The target was the PII-like signaling protein from Burkholderiales.

Target sequence: MSPVMNNTKWEELRLRMCGLGALSPQFRVRNLHSGYLSAWDGEWFHHFYGRHEEDEWVEISVTSAAQREAVLRVLRSVHVPGVTTGTGFKIFGYVPLGTHVGYL

Starting minibinder sequence: SLREFLRRMSKEEAAEFLVGFIEYFPRQMRRLARERRETLERLRRGEISREEARARLRDIENRREDAVELLAEVIRVYLELQ

This is the structural model for those sequences.
């Protein structure tokens, strides 16, 4: 697996999600080594703080057009590697070696 | 750092961030209150010990204090950069 994010981008993402106020979305995180998938969580301030070296990907759920647009603006501002999904977005921390990854 | 993060923003962007961050704060307080209630309920049901409950409640209080301190720091840094 090859890293495609860094701690500076993760920290900026965290702060900007806090800055969305009422539009702040839920997220869940897949562990790189165990494959464990966290429950949906909205606590960006504490639960998204610190080390992200085991975060394979982070999925974000959006439930309204307003929230989707606000979240997408943040993701583009941080310039994260990721994709849209049916219910939101997925942000890659790691991808398989040699994988091309698009940016949102 | 928070100072570098805010310094990269225009005045309008920083103000919008501050308002958003302030609006986020009540949601955090409600989450912490929910965690506290859940911890007390688990203790009442015998699912966790008194010692474990005390540790969890201390952690929740520390996180609440950290959030208040961060909010104060965000405001202070914002005002310094004006």
């Amino acid at each position: 697996m090859s890293p495609v994010m860094n701690n500076t981008k993760w920290e900026e993402l965290r702060l900007r999600m806090c800055g969305l106020g009422a539009l702040s979305p839920q997220f869940r995180v897949r562990n790189l080594h165990s494959g464990y998938l966290s429950a949906w969580d909205g606590e960006w301030f504490h639960h998204f703080y610190g080390r992200h070296e085991e975060d394979e990907w982070v999925e974000i759920s959006v439930t309204s057009a307003a929230q989707r647009e606000a979240v997408l603006r943040v993701l583009r501002s941080v310039h994260v590697p990721g994709v849209t999904t049916g219910t939101g977005f997925k942000i890659f921390g790691y991808v398989p070696l040699g994988t091309h990854v698009g940016y949102l | 750092s928070l100072r570098e993060f805010l310094r990269r923003m225009s005045k309008e962007e920083a103000a919008e961030f501050l308002v958003g961050f302030i609006e986020y704060f009540p949601r955090q307080m409600r989450r912490l209150a929910r965690e506290r209630r859940e911890t007390l309920e688990r203790l009442r049901r015998g699912e966790i010990s008194r010692e474990e409950a005390r540790a969890r409640l201390r952690d929740i209080e520390n996180r609440r204090e950290d959030a208040v301190e961060l909010l104060a720091e965000v405001i202070r840094v914002y005002l310094e950069l004006q």

All structures and binding effects here were computed, not measured, and may be mistaken.

The first mutant changed R to A at binder position 31, in helix 2, and predicted binding stayed about level. The arginine had hydrogen-bonded to the backbone of target G42 and rested against G42 and E43. Alanine only grazed E43, and binder Q28 lost its hydrogen bond to that residue. A new contact between binder F21 and target F45 may have compensated. The starting design remained the current lead.

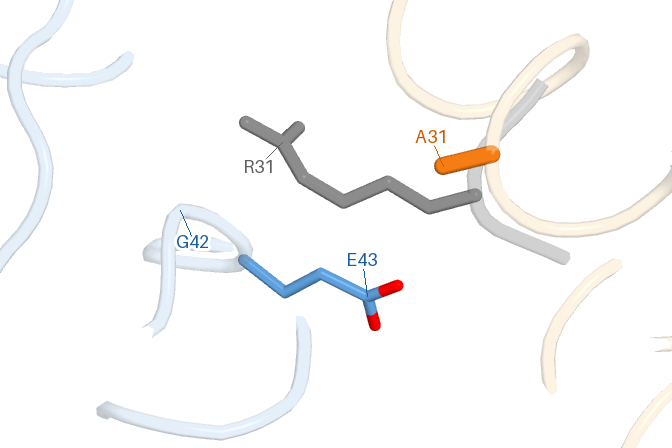
R to A at position 31, with the old side chain gray, the new one orange, and target G42 and E43 blue. In every panel, a dashed line is a polar contact in that particular model; the text follows the consensus of the predictions, so the two can differ.

Changing G to N at position 20, also in helix 2, brought a predicted loss. The glycine had formed a backbone-to-backbone hydrogen bond with target G21, and so close an approach may have left little room for a side chain. The mutant could not be placed reliably on the target.

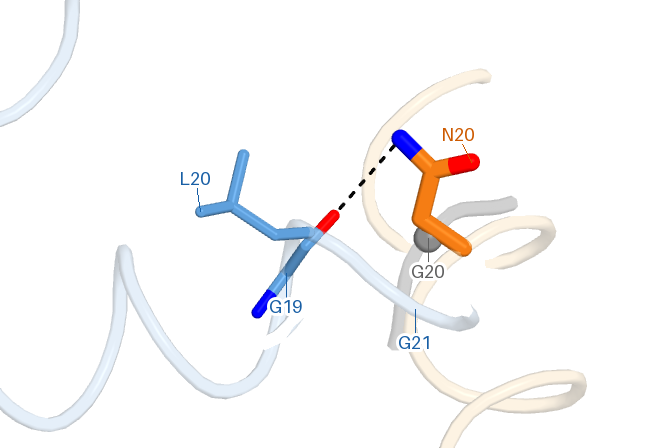
G to N at position 20, beside target G19, L20 and G21.

A predicted loss followed E to G at position 35 of helix 2. The glutamate had sat near the like-charged target E43, so its contacts did not explain why removing it hurt. Glycine may have destabilized the helix, but the mutant gave no dependable model of the complex.

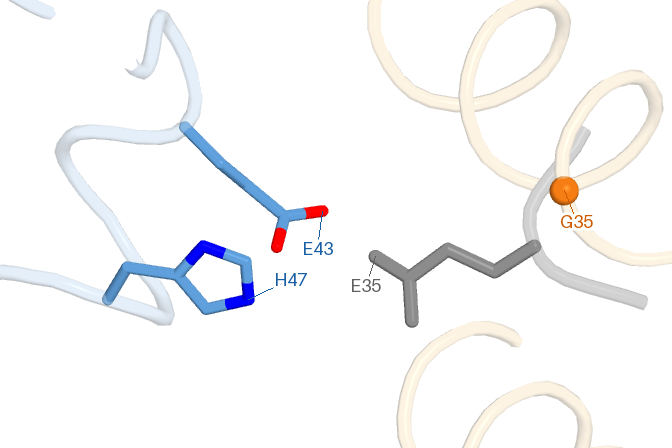
E to G at position 35, with target E43 and H47.

Mutating Y to V at position 24 of helix 2 produced a predicted loss. The tyrosine had lain against target C18, S24 and W44 and hydrogen-bonded to the backbone of G42, W44 and F45. With valine the binding geometry became uncertain, plausibly because it lacked both the ring's reach and the hydroxyl.

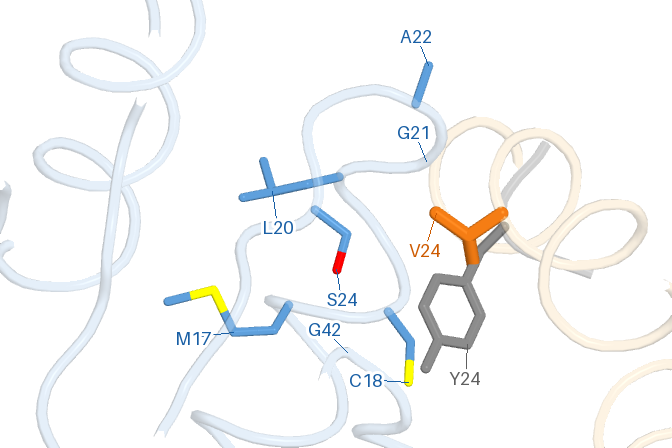
Y to V at position 24, laid onto the earlier design's pose, with target residues including C18, S24 and G42.

In helix 1, F to M at position 5 gave a predicted gain and became the current lead. Both side chains nestled against E12, L15 and R16 on a target helix, though flexible methionine may have fitted that surface more closely. Elsewhere, binder F21 picked up target G19, while binder R27 lost its packing against target S24 and its hydrogen bond to the G21 backbone.

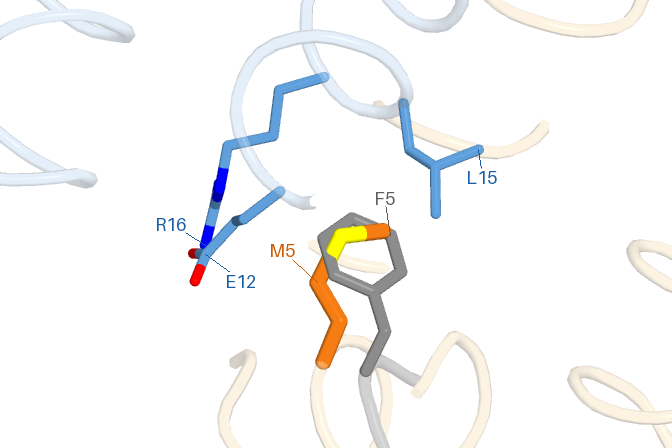
F to M at position 5, with target E12, L15 and R16.

At the same site, M to R at position 5 caused a large predicted loss. Methionine's contacts with target E12, L15 and R16 gave way to an unresolved binding mode. Although E12 offered an opposite charge, arginine was probably a poor neighbor for nonpolar L15 and positive R16.

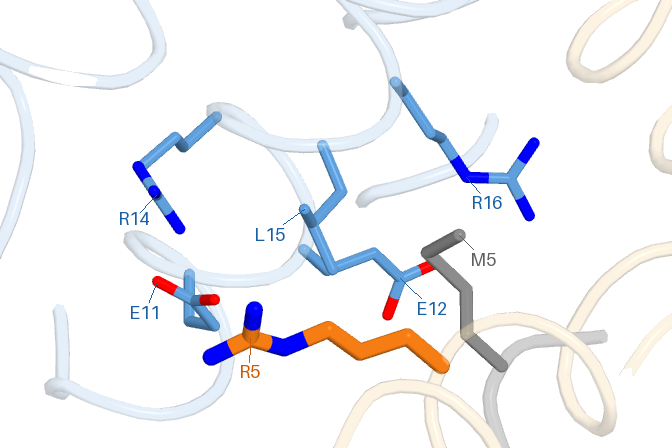
M to R at position 5, laid onto the earlier design's pose, near target E12, L15 and R16.

The mutation L to I at position 70, in helix 3, yielded a predicted gain and joined M5 in the current lead. Either residue packed against target F45, so the different branching may have improved the fit. Binder F21 also reached F45, binder R27 regained its bond to the target G21 backbone, and binder R31 formed a salt bridge with target D41. Binder Y24 gave up its hydrogen bond to the F45 backbone.

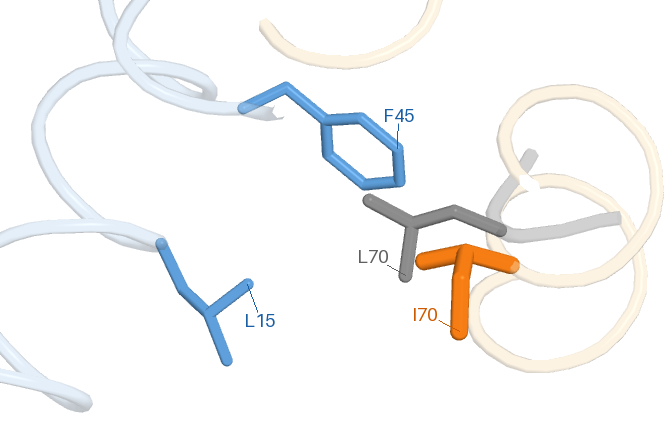
L to I at position 70, with target L15 and F45.

With M to N at position 5, the predicted loss was large. No trustworthy arrangement of the two chains emerged. Asparagine, shorter and polar, presumably could not replace methionine's hydrophobic contact with target L15 and the aliphatic stems of E12 and R16.

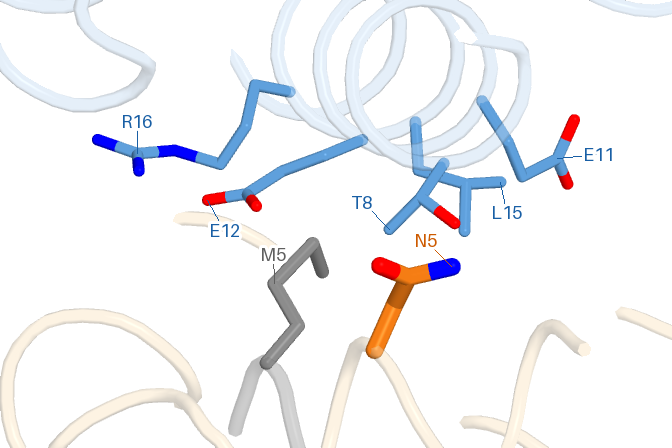
M to N at position 5, laid onto the earlier design's pose, near target E12, L15 and R16.

Exchanging M to Y at position 5 led to a large predicted loss, and the binder's placement was again in doubt. Phenylalanine had been accommodated against target E12, L15 and R16, so the ring alone seemed an unlikely cause. The added hydroxyl may have crowded the site or been buried without a partner.

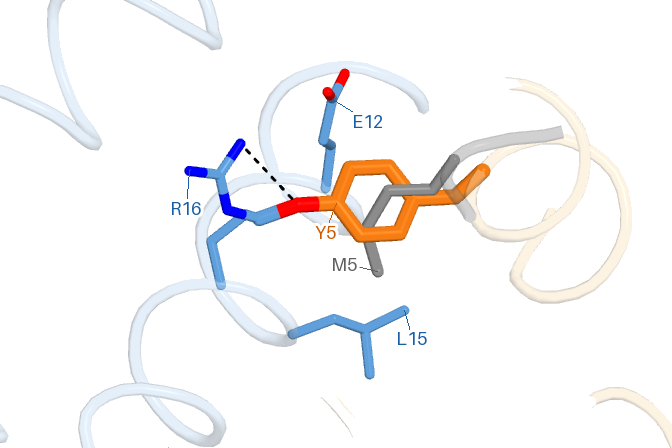
M to Y at position 5, beside target E12, L15 and R16.

A large predicted loss also came from M to G at position 5. The model settled on no convincing complex. Glycine offered no side chain to cover target E12, L15 and R16, and it may also have loosened helix 1. The current lead kept its methionine.

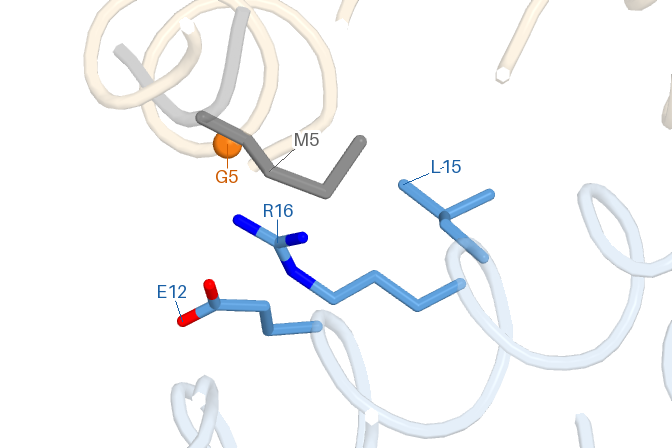
M to G at position 5, with target E12, L15 and R16.

In helix 3, R to Q at position 63 made no appreciable predicted difference and was not kept. Both residues leaned on target H46 and hydrogen-bonded to it through their own backbone, which suggested that a positive charge was unnecessary here. The salt bridge between binder R31 and target D41 disappeared without evident cost.

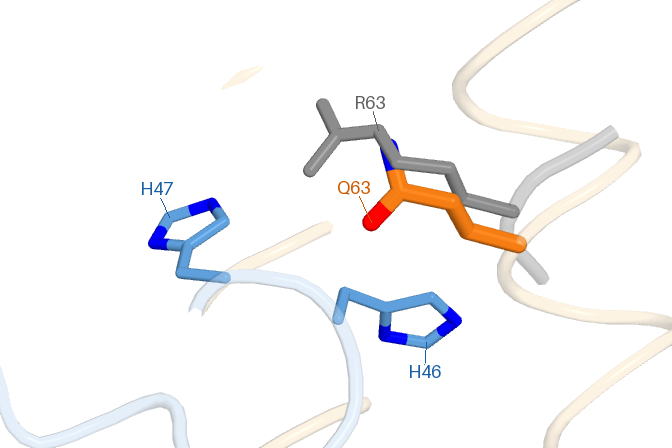
R to Q at position 63, with target H46 and H47.

Changing Q to M at position 28 of helix 2 earned a predicted gain, and this mutant became the current lead. Glutamine had only skimmed target E43, F45 and H46. Methionine packed against F45, a natural partner for a nonpolar side chain, and its backbone hydrogen-bonded to H46. Binder R31 and L32 also settled against H46, while binder R27 traded hydrogen bonds to the target backbone at G21 and S24 for one at G42. Closer packing along this target loop probably supplied the benefit.

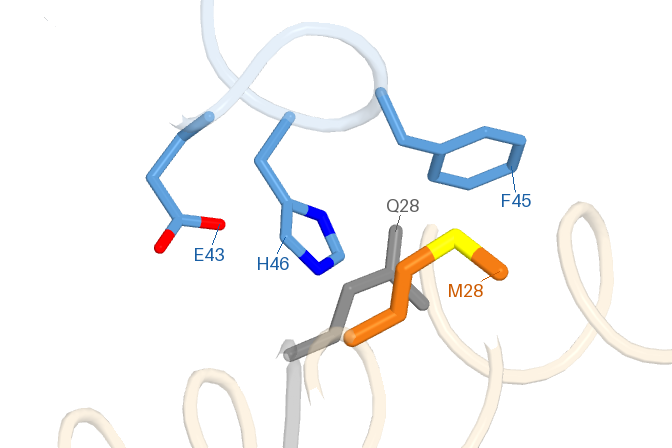
Q to M at position 28, with target E43, F45 and H46.

Predicted binding was essentially unchanged by E to A at binder position 16, in helix 2. Old and new residues alike only brushed target G19, as expected of a site on the rim of the interface. Binder M28 added a contact with target H46, but the current lead stood.

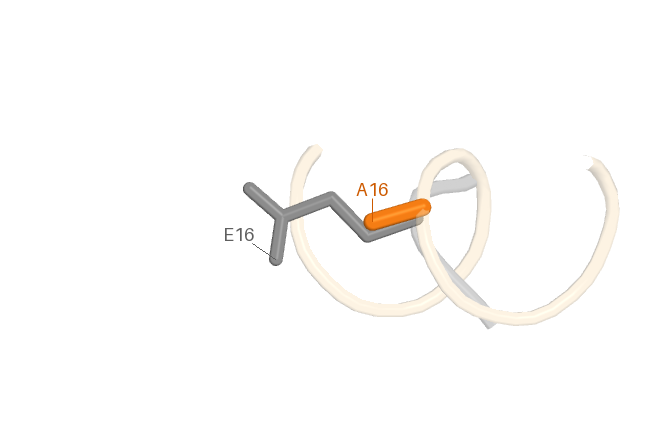
E to A at position 16, with no target residue near enough to be drawn.

Next door, F to T at position 17 resulted in a large predicted loss. The phenylalanine had covered target L15, R16 and G19, whereas threonine kept only a glancing contact with G19. The small, polar replacement likely left this part of the target helix without a hydrophobic partner.

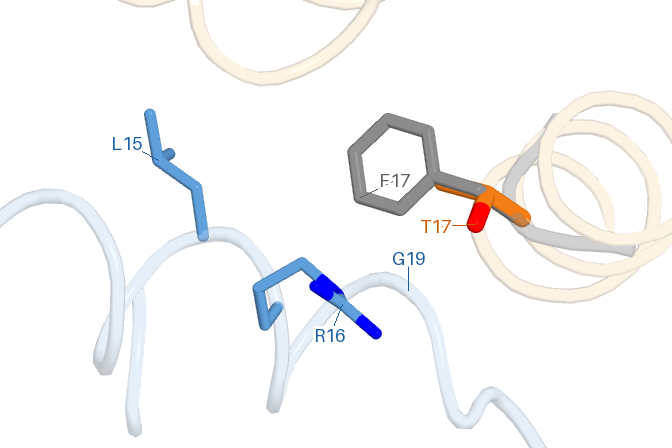
F to T at position 17, with target L15, R16 and G19.

The mutant carrying M to Y at position 28 showed a large predicted loss. Tyrosine still met target F45 and also pressed against E43 and H46, and binder R63 gained contact with H46. However, the backbone hydrogen bond from position 28 to H46 vanished, binder R31 and L32 lost their packing on H46, and binder R27 lost its bond to target G42. The rigid, bulky ring may have made its own contacts at its neighbors' expense.

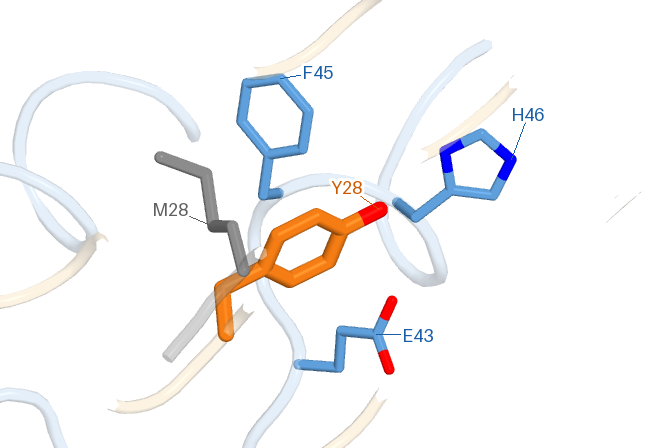
M to Y at position 28, with target E43, F45 and H46.

Reversing a charge, R to E at position 63, delivered a predicted gain and was carried forward. In the current lead, arginine had made only marginal contact with target F45 and H46. Glutamate lay against H46 and formed a backbone hydrogen bond to it. Binder R31 switched from packing on H46 to hydrogen-bonding with it, while binder M28 lost its backbone bond to H46 and binder Y24 its contact with target G21. Since glutamine had changed little, albeit in an earlier lead, the negative charge may have helped, perhaps by positioning binder R31.

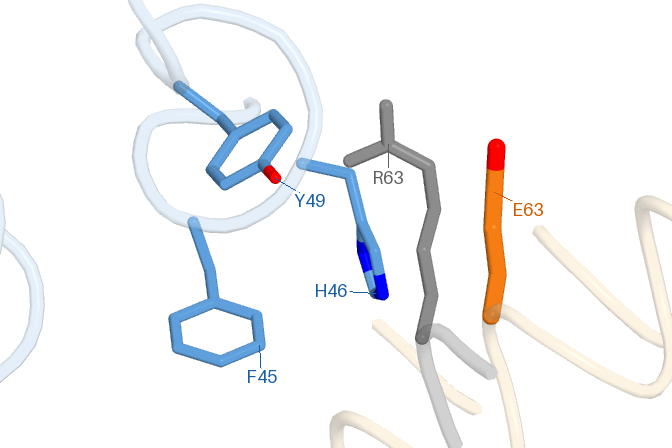
R to E at position 63, with target F45, H46 and Y49.

The best design overall combined F to M at position 5, Q to M at position 28, R to E at position 63 and L to I at position 70. It showed a large predicted gain over the start, and its interface was modelled with confidence.

Final sequence: SLREMLRRMSKEEAAEFLVGFIEYFPRMMRRLARERRETLERLRRGEISREEARARLRDIENEREDAVEILAEVIRVYLELQ

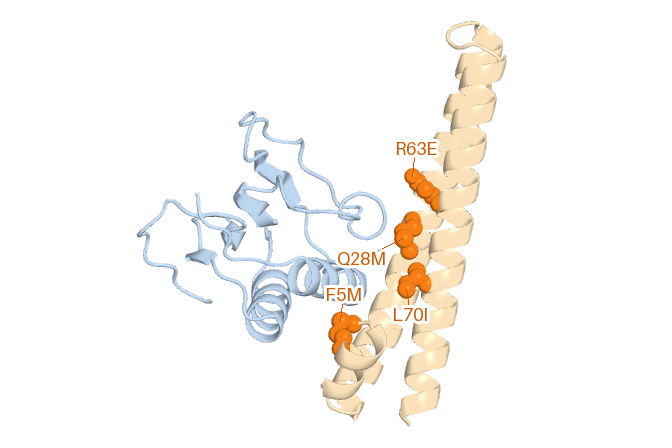
The whole final complex, with the target pale blue, the binder pale orange and side chains that differ from the start as orange spheres.

The predictions favored a binder that covered two target surfaces. Against the target helix, they preferred hydrophobic side chains: binder M5 on target E12, L15 and R16, and binder F17 on target L15 and G19. Binder F21 on target C18 and a salt bridge from binder R8 to target E12 completed that patch, though neither position was varied. Binder Y24 linked the helix to the target loops, packing with its ring and hydrogen-bonding to the backbone of G42 and W44.

Along the target loop from G42 to H47, the predictions favored flexible, nonpolar M28 and branched I70 from the binder against target F45, and glutamate at binder position 63 against target H46. Binder R31 ended up bonded to target E43 and H46, although alanine had been tolerated there in the starting design. The binder changes to avoid, by these predictions, were charged or polar residues or glycine at 5, a small polar residue at 17, asparagine in place of glycine at 20, a short side chain at 24, a bulky ring at 28 and glycine at 35.